User: The target is a DUF2461 family protein from Microcella: MSSHNLAPAVAWFERVAADNTREFWQRERSAYRSDVSGPFAALLAEVDRDASAWKVYRPHNDTRFGSDRGPLKTFIGALRVEPDGTGRYLQLDARGLLASSGMPFLAPDQLPRWRAALLDTPGSAFASAVERATAAGGTLKSGYPEPLVRAPRGVDPEHPRIVWLRWKGVEVYGRHAADAPDAAAAIRSTWDAGAEVCRWLAEHVGPSALERPRR

The starting binder is a nanobody, numbered sequentially along its chain: QVQLQESGGGLVQAGGSLRLSCAASGRTSSLNIMGWFRQAPGKEREFVTAISWSGGSTNYADSVKGRFTISRDNAKNTAYLQMNSLKPEDTAVYYCAGDSGTGMWLLFLADYWGQGTQVTVSS

Predicted complex (target, then binder):
Amino acid sequence: MSSHNLAPAVAWFERVAADNTREFWQRERSAYRSDVSGPFAALLAEVDRDASAWKVYRPHNDTRFGSDRGPLKTFIGALRVEPDGTGRYLQLDARGLLASSGMPFLAPDQLPRWRAALLDTPGSAFASAVERATAAGGTLKSGYPEPLVRAPRGVDPEHPRIVWLRWKGVEVYGRHAADAPDAAAAIRSTWDAGAEVCRWLAEHVGPSALERPRR
Amino acid sequence: QVQLQESGGGLVQAGGSLRLSCAASGRTSSLNIMGWFRQAPGKEREFVTAISWSGGSTNYADSVKGRFTISRDNAKNTAYLQMNSLKPEDTAVYYCAGDSGTGMWLLFLADYWGQGTQVTVSS
């Protein structure tokens, strides 16, 4: 039996999807903590004892940034970024839980290192890591923004790893039911499935030159 | 709780220069990274540059390296983007972004965005 009741959060996101308006927020905001952010924070603390390392995103979209999405997010998410440049992500939405890890957005100084490693000897090790992640139940996907349509400049369009060479971010993810019997274990299993891919990313791509702020 | 306001956009001839400003107000002590994105008509949002609050570290998209410079004035909670040698391809709405977290990934999902300022580079 799950120690977390996520059904109210799922229902919240179903209601937001049906009525994504400022009026909805004014009417429903008092329940957000009890139904959504509270249960999500409790789950996050269960999967990672260092809960303060996580950034939990606020419920509002920026509607001015070219969006038809309405003022509210249809999910709640949290991200933890490690010193090695990899991150772990947890999301709850109307479809349940999503866990992922990797480098979902390769910065301009990371992207050349990603491509160089894939073109050279480390590229076969990456392919092996992906096979093991898939066997463990993870799914490799492109990150953000969308991949190049064509091969990167100077890269053979017929390269065996061309699909990944066109990517601009990379993650291993998995989805789980909100009412899974042990949601925390399911989430951790997805991050565990991606661990070898993340180690490869840490070794061959590493962090961006942007410093981590203090305080 | 943080408001970002861009200024300095406009129309300029190719080869010209513009300087954009992004003034932050409100609870600005929580900002750890600021940066600029741009969006041209019919295209997806594109990262331009970012600067860390505490260390002054910067990162630039390849398409703007050597032409654009980001800087900050922490006393004024303002980031600046100096754009030189402008090309028609630089035409876009430029958005300032800011976030309380660390790392480039967080800026892409930033909590705070300005309303945008139009930059138009005519040939």

Where do they meet?

Model: The structures and binding effects described here come from a model, not from experiments. The nanobody's CDR3 lies across target K55, Y57, L79, P104 and F105. CDR2 meets the target loops around P108, D109 and L210, while framework residues cover target F65.

User: What does T102F do in the binder's CDR3?

Model: It is predicted to be tolerated, with no real gain. Threonine rests against target R212 and P213, whereas phenylalanine only grazes V81 and L210. The starting sequence remains the working design.

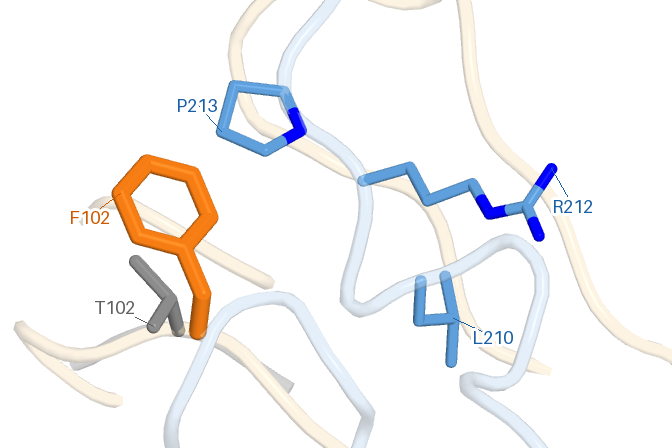
Binder replacement T102F near target L210, R212 and P213, with the old side chain gray, the new one orange and target residues blue. The close-ups each come from a single predicted structure, whose polar contacts are dashed; the discussion ignores those that don't recur across predictions.

User: And G55T, in CDR2?

Model: This is expected to help, and it joins the working design. Glycine has no steady partner, and threonine just brushes target R212. Elsewhere, binder L107 gains contact with target F105, while binder F47, S57 and L106 each lose a contact. These changes do not clearly explain the benefit.

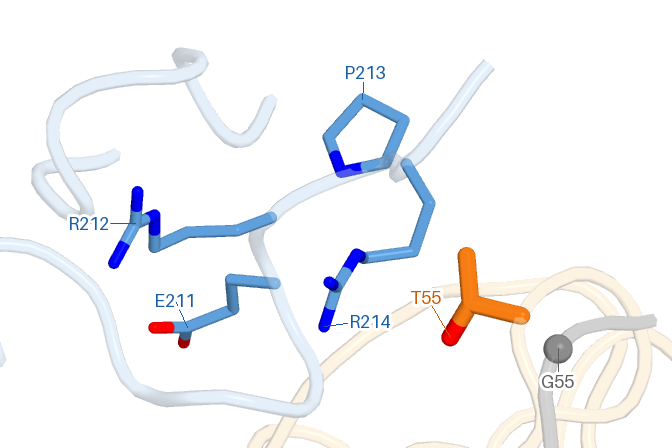
G55T beside target E211, R212, P213 and R214.

User: What about G101E in CDR3?

Model: Predicted binding is essentially unchanged, so glycine stays. Both residues only skim target K55. Despite its opposite charge, glutamate forms no salt bridge with that lysine.

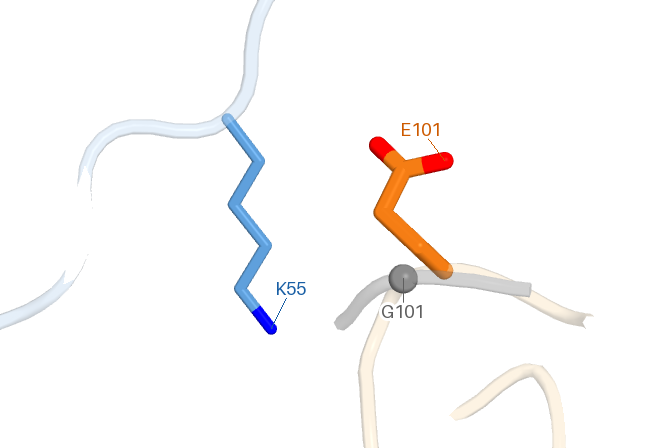
G101E with target K55.

User: How do A50S and N59Y fare together in CDR2?

Model: The pair is predicted to diminish binding and is dropped. Binder A50 sits against target L210, while N59 contacts P108 and L210 and hydrogen-bonds to D109 and S208. The new design has no reliably modelled arrangement, so its contacts are unknown. Tyrosine may be too bulky, or serine too polar beside leucine, but the effects cannot be separated.

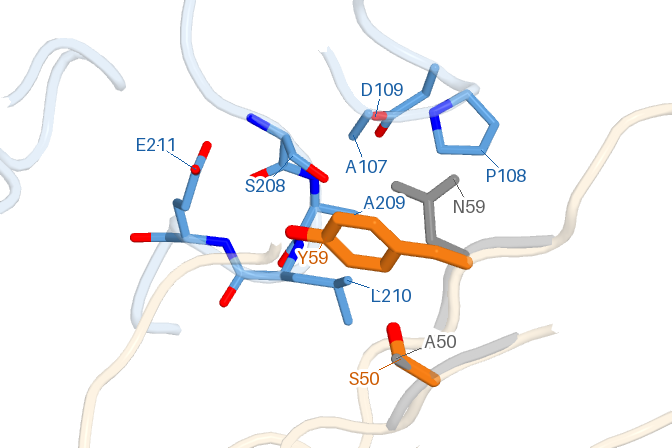
N59Y and A50S laid onto the earlier design's pose, near target P108, D109, S208 and L210.

User: What happens with D111Q in CDR3?

Model: The model predicts a neutral effect, and aspartate is retained. Its salt bridge to target K55 becomes a hydrogen bond from glutamine, and contact with R58 persists, though without the backbone hydrogen bond. A neutral polar partner for K55 seems sufficient here.

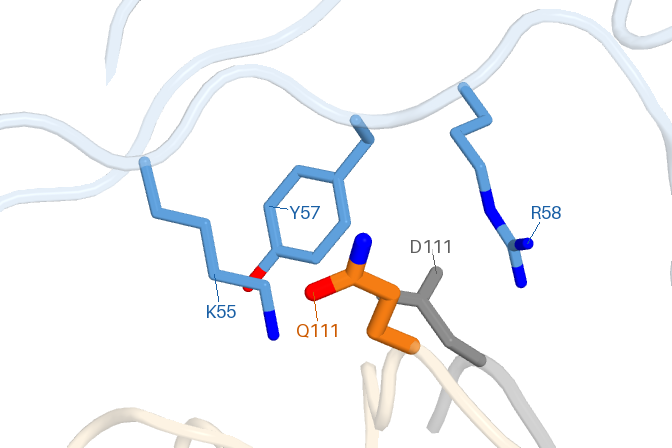
D111Q with target K55, Y57 and R58.

User: Suppose G101Q and F108W are combined in CDR3?

Model: They are predicted to stabilize the complex greatly, and both enter the working design. Glutamine only grazes target K55 and V81. Tryptophan keeps the old phenylalanine's contact with target F105 and trades Y144 for P145. Binder W105 also gains target Y89 and F105, although a few contacts disappear, including binder N59's hydrogen bond to S208. Fuller aromatic packing may explain the gain, but neither replacement can be credited alone.

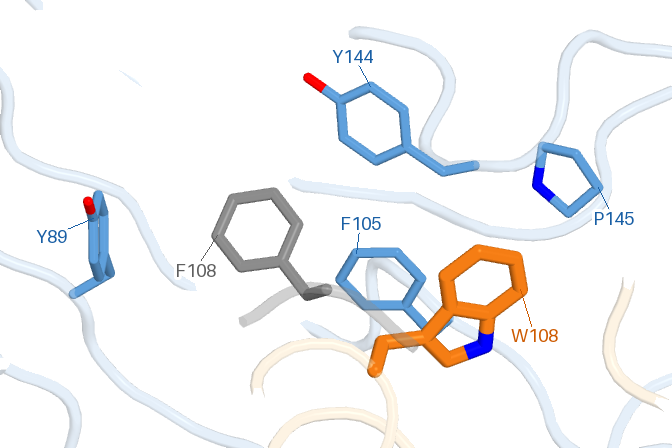
F108W among target Y89, F105, Y144 and P145.

User: How about T102K with L109Y, also in CDR3?

Model: This design is far less likely to bind, by the model, and neither replacement is kept. In the working design, T102 hydrogen-bonds to the backbone of target L210. Lysine instead bonds to the R212 backbone and lies against E211. Tyrosine at 109 meets target Y57, as leucine does, and binder E44 loses its packing against target E146. The contacts leave so large a drop unexplained.

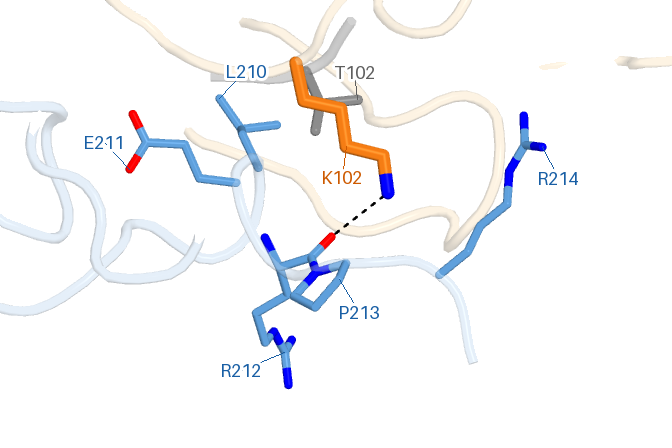
T102K beside target L210, E211, R212 and P213.

User: What of T58I in CDR2 together with W105R in CDR3?

Model: The combination is predicted to be severely damaging and is discarded. Position 58 makes only glancing contact with either side chain. Binder W105, however, nestles among target L79, V81, G87, Y89, P104 and F105. Arginine keeps P104 and F105, adding a salt bridge to E211 and a hydrogen bond to the G85 backbone, but loses the rest. Vacating that largely hydrophobic pocket is the likelier cause, though this pairing does not isolate it.

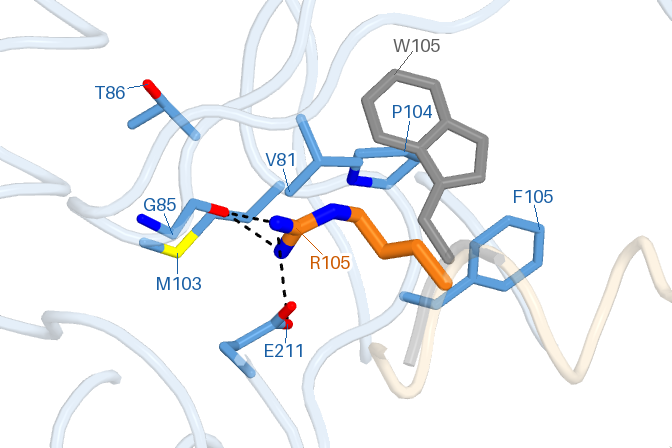
W105R near target V81, G85, P104, F105 and E211.

User: And N59F alone, in CDR2?

Model: It is expected to hurt badly, so asparagine stays. N59 fits against target P108, D109 and L210 and hydrogen-bonds to both the side chain and backbone of D109. With phenylalanine, the model cannot settle on a convincing complex. That ring cannot supply the hydrogen bonds, and since the tyrosine design also fares poorly, bulk may matter too.

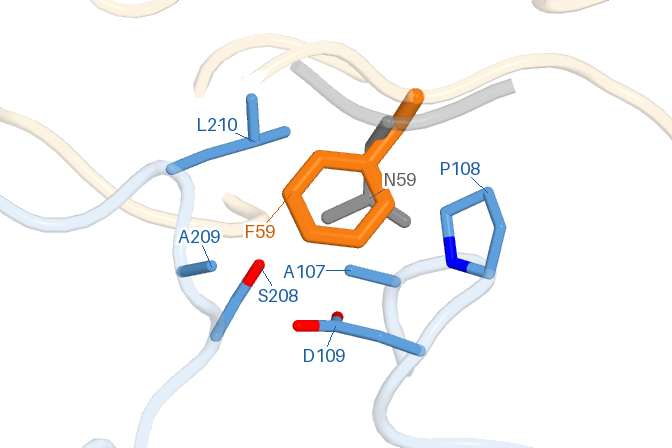
N59F near target P108, D109, S208 and L210.

User: What does L106Y do in CDR3?

Model: It is predicted to boost binding and becomes part of the working design. Leucine contacts target L79 and V81. Tyrosine keeps both, extends to K55 and hydrogen-bonds to the V81 backbone. The gain plausibly comes from preserving the hydrophobic contact while adding a polar anchor.

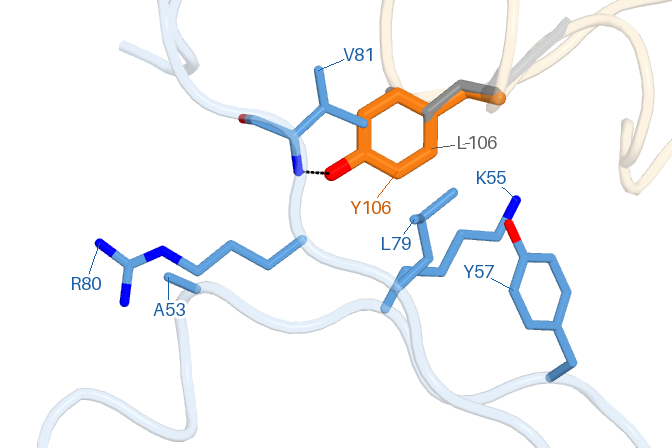
L106Y with target K55, L79 and V81.

User: How does S52Y fare in CDR2?

Model: The model predicts that it strongly destabilizes the complex, so serine remains. Serine scarcely reaches target L210, whereas tyrosine presses against L210 and E211 and hydrogen-bonds to E211. The binder also shifts: CDR1 gains hydrogen bonds to target R214, but binder I33 loses target L210, and binder E44 loses P145 and its bond to the E146 backbone. The ring may fit only by displacing the binder.

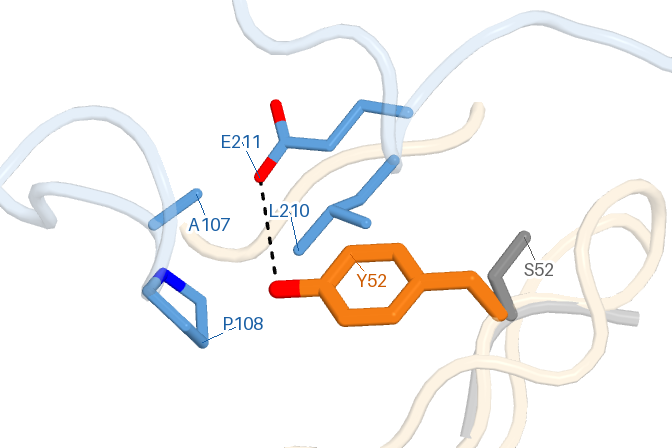
S52Y with the old binder laid onto the new pose, near target A107, P108, L210 and E211.

User: What about T55W in CDR2?

Model: Little change in binding is expected, and threonine is kept. Tryptophan turns a light touch on target R212 into packing against E211, R212 and P213, while binder E44 loses target P145. Covering more of this loop brings no evident net benefit.

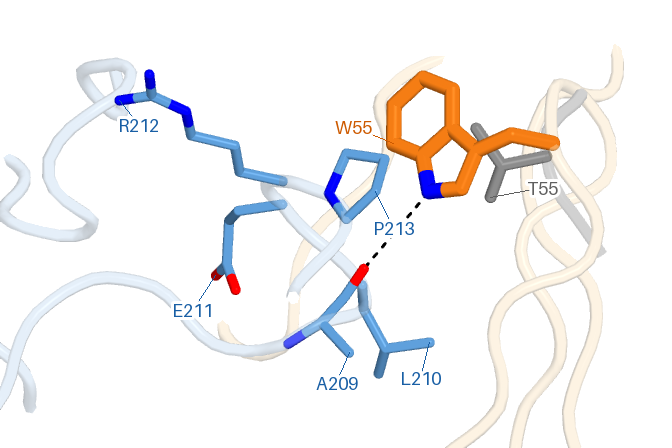
T55W beside target E211, R212 and P213.

User: And W105F in CDR3?

Model: This replacement is predicted to be highly damaging, so tryptophan stays. The smaller ring retains target L79 and P104 but loses V81, G87, Y89 and F105. Together with the arginine design, this suggests that the pocket needs tryptophan's broad surface, and that merely being aromatic is not enough.

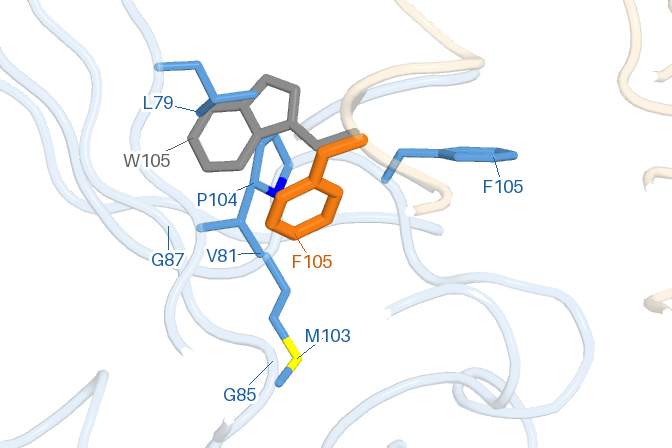
W105F among target L79, V81, G87, P104 and F105.

User: What happens with I51W in CDR2?

Model: It is predicted to be tolerated without advantage, and isoleucine is retained. Either side chain only brushes target L210. Binder S52 and T55 gain hydrogen bonds to the target backbone at L210 and A209, but the extra bulk itself finds no new partner.

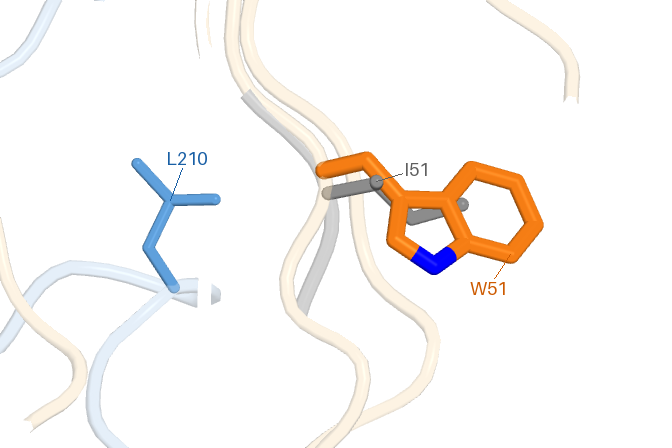
I51W with target L210.

User: And T55N in CDR2?

Model: Predicted binding stays about level, leaving the working design unchanged. Where threonine skims target R212, asparagine hydrogen-bonds to the backbone of A209 and R212. Binder E44 meanwhile loses target P145 and its bond to the E146 backbone. Threonine, tryptophan and asparagine all perform similarly, so the earlier gain may reflect replacing flexible glycine more than any particular contact.

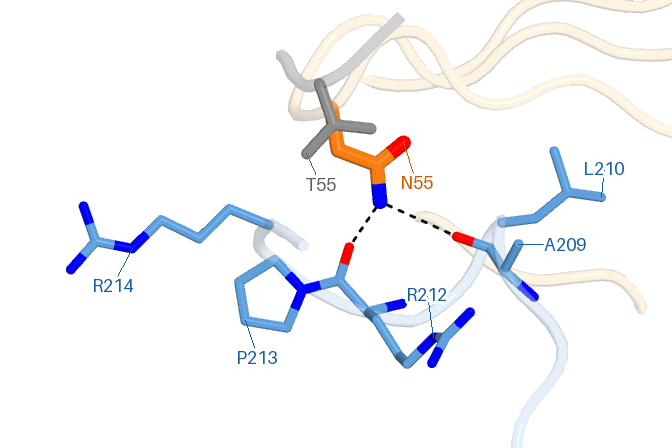
T55N beside target A209, L210 and R212.

User: Which design is best overall?

Model: The one carrying G55T, G101Q, L106Y and F108W is far more likely to bind than the start, by the model, and its interface is confidently predicted: QVQLQESGGGLVQAGGSLRLSCAASGRTSSLNIMGWFRQAPGKEREFVTAISWSTGSTNYADSVKGRFTISRDNAKNTAYLQMNSLKPEDTAVYYCAGDSQTGMWYLWLADYWGQGTQVTVSS

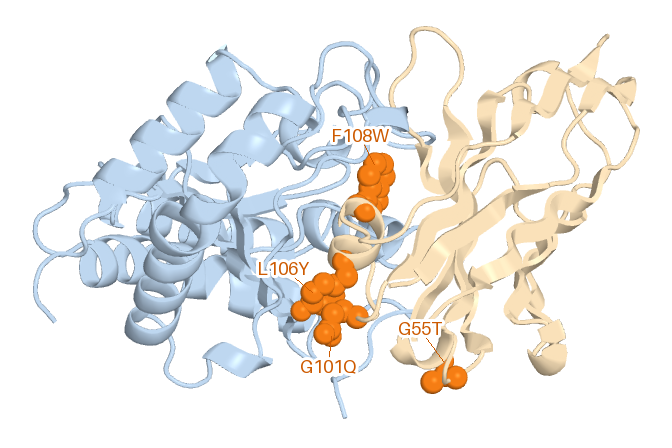
The whole final complex, with the target pale blue, the binder pale orange and side chains that differ from the start as orange spheres.

User: What does this target want from a binder?

Model: The predictions favor an aromatic CDR3 core. Binder W105 fills the pocket around target L79, V81, Y89, P104 and F105, and binder Y106 adds packing and a backbone hydrogen bond beside it. Binder W108 covers target F105 and P145, though its benefit is seen only together with Q101.

Around that core, they favor a compact hydrogen-bonding residue, N59, facing target D109, and an acidic or neutral polar residue at binder 111 for target K55. Binder 55 accepts varied side chains in place of glycine. Framework R45, Y95 and W113 cover target F65, but their importance is untested.

The predictions argue against shrinking binder W105, placing aromatic rings at 52 or 59, and using the pairs T58I with W105R or T102K with L109Y. Extra contacts along target A209 to R214 do not reliably improve predicted binding, especially when they come with a shift of the whole binder.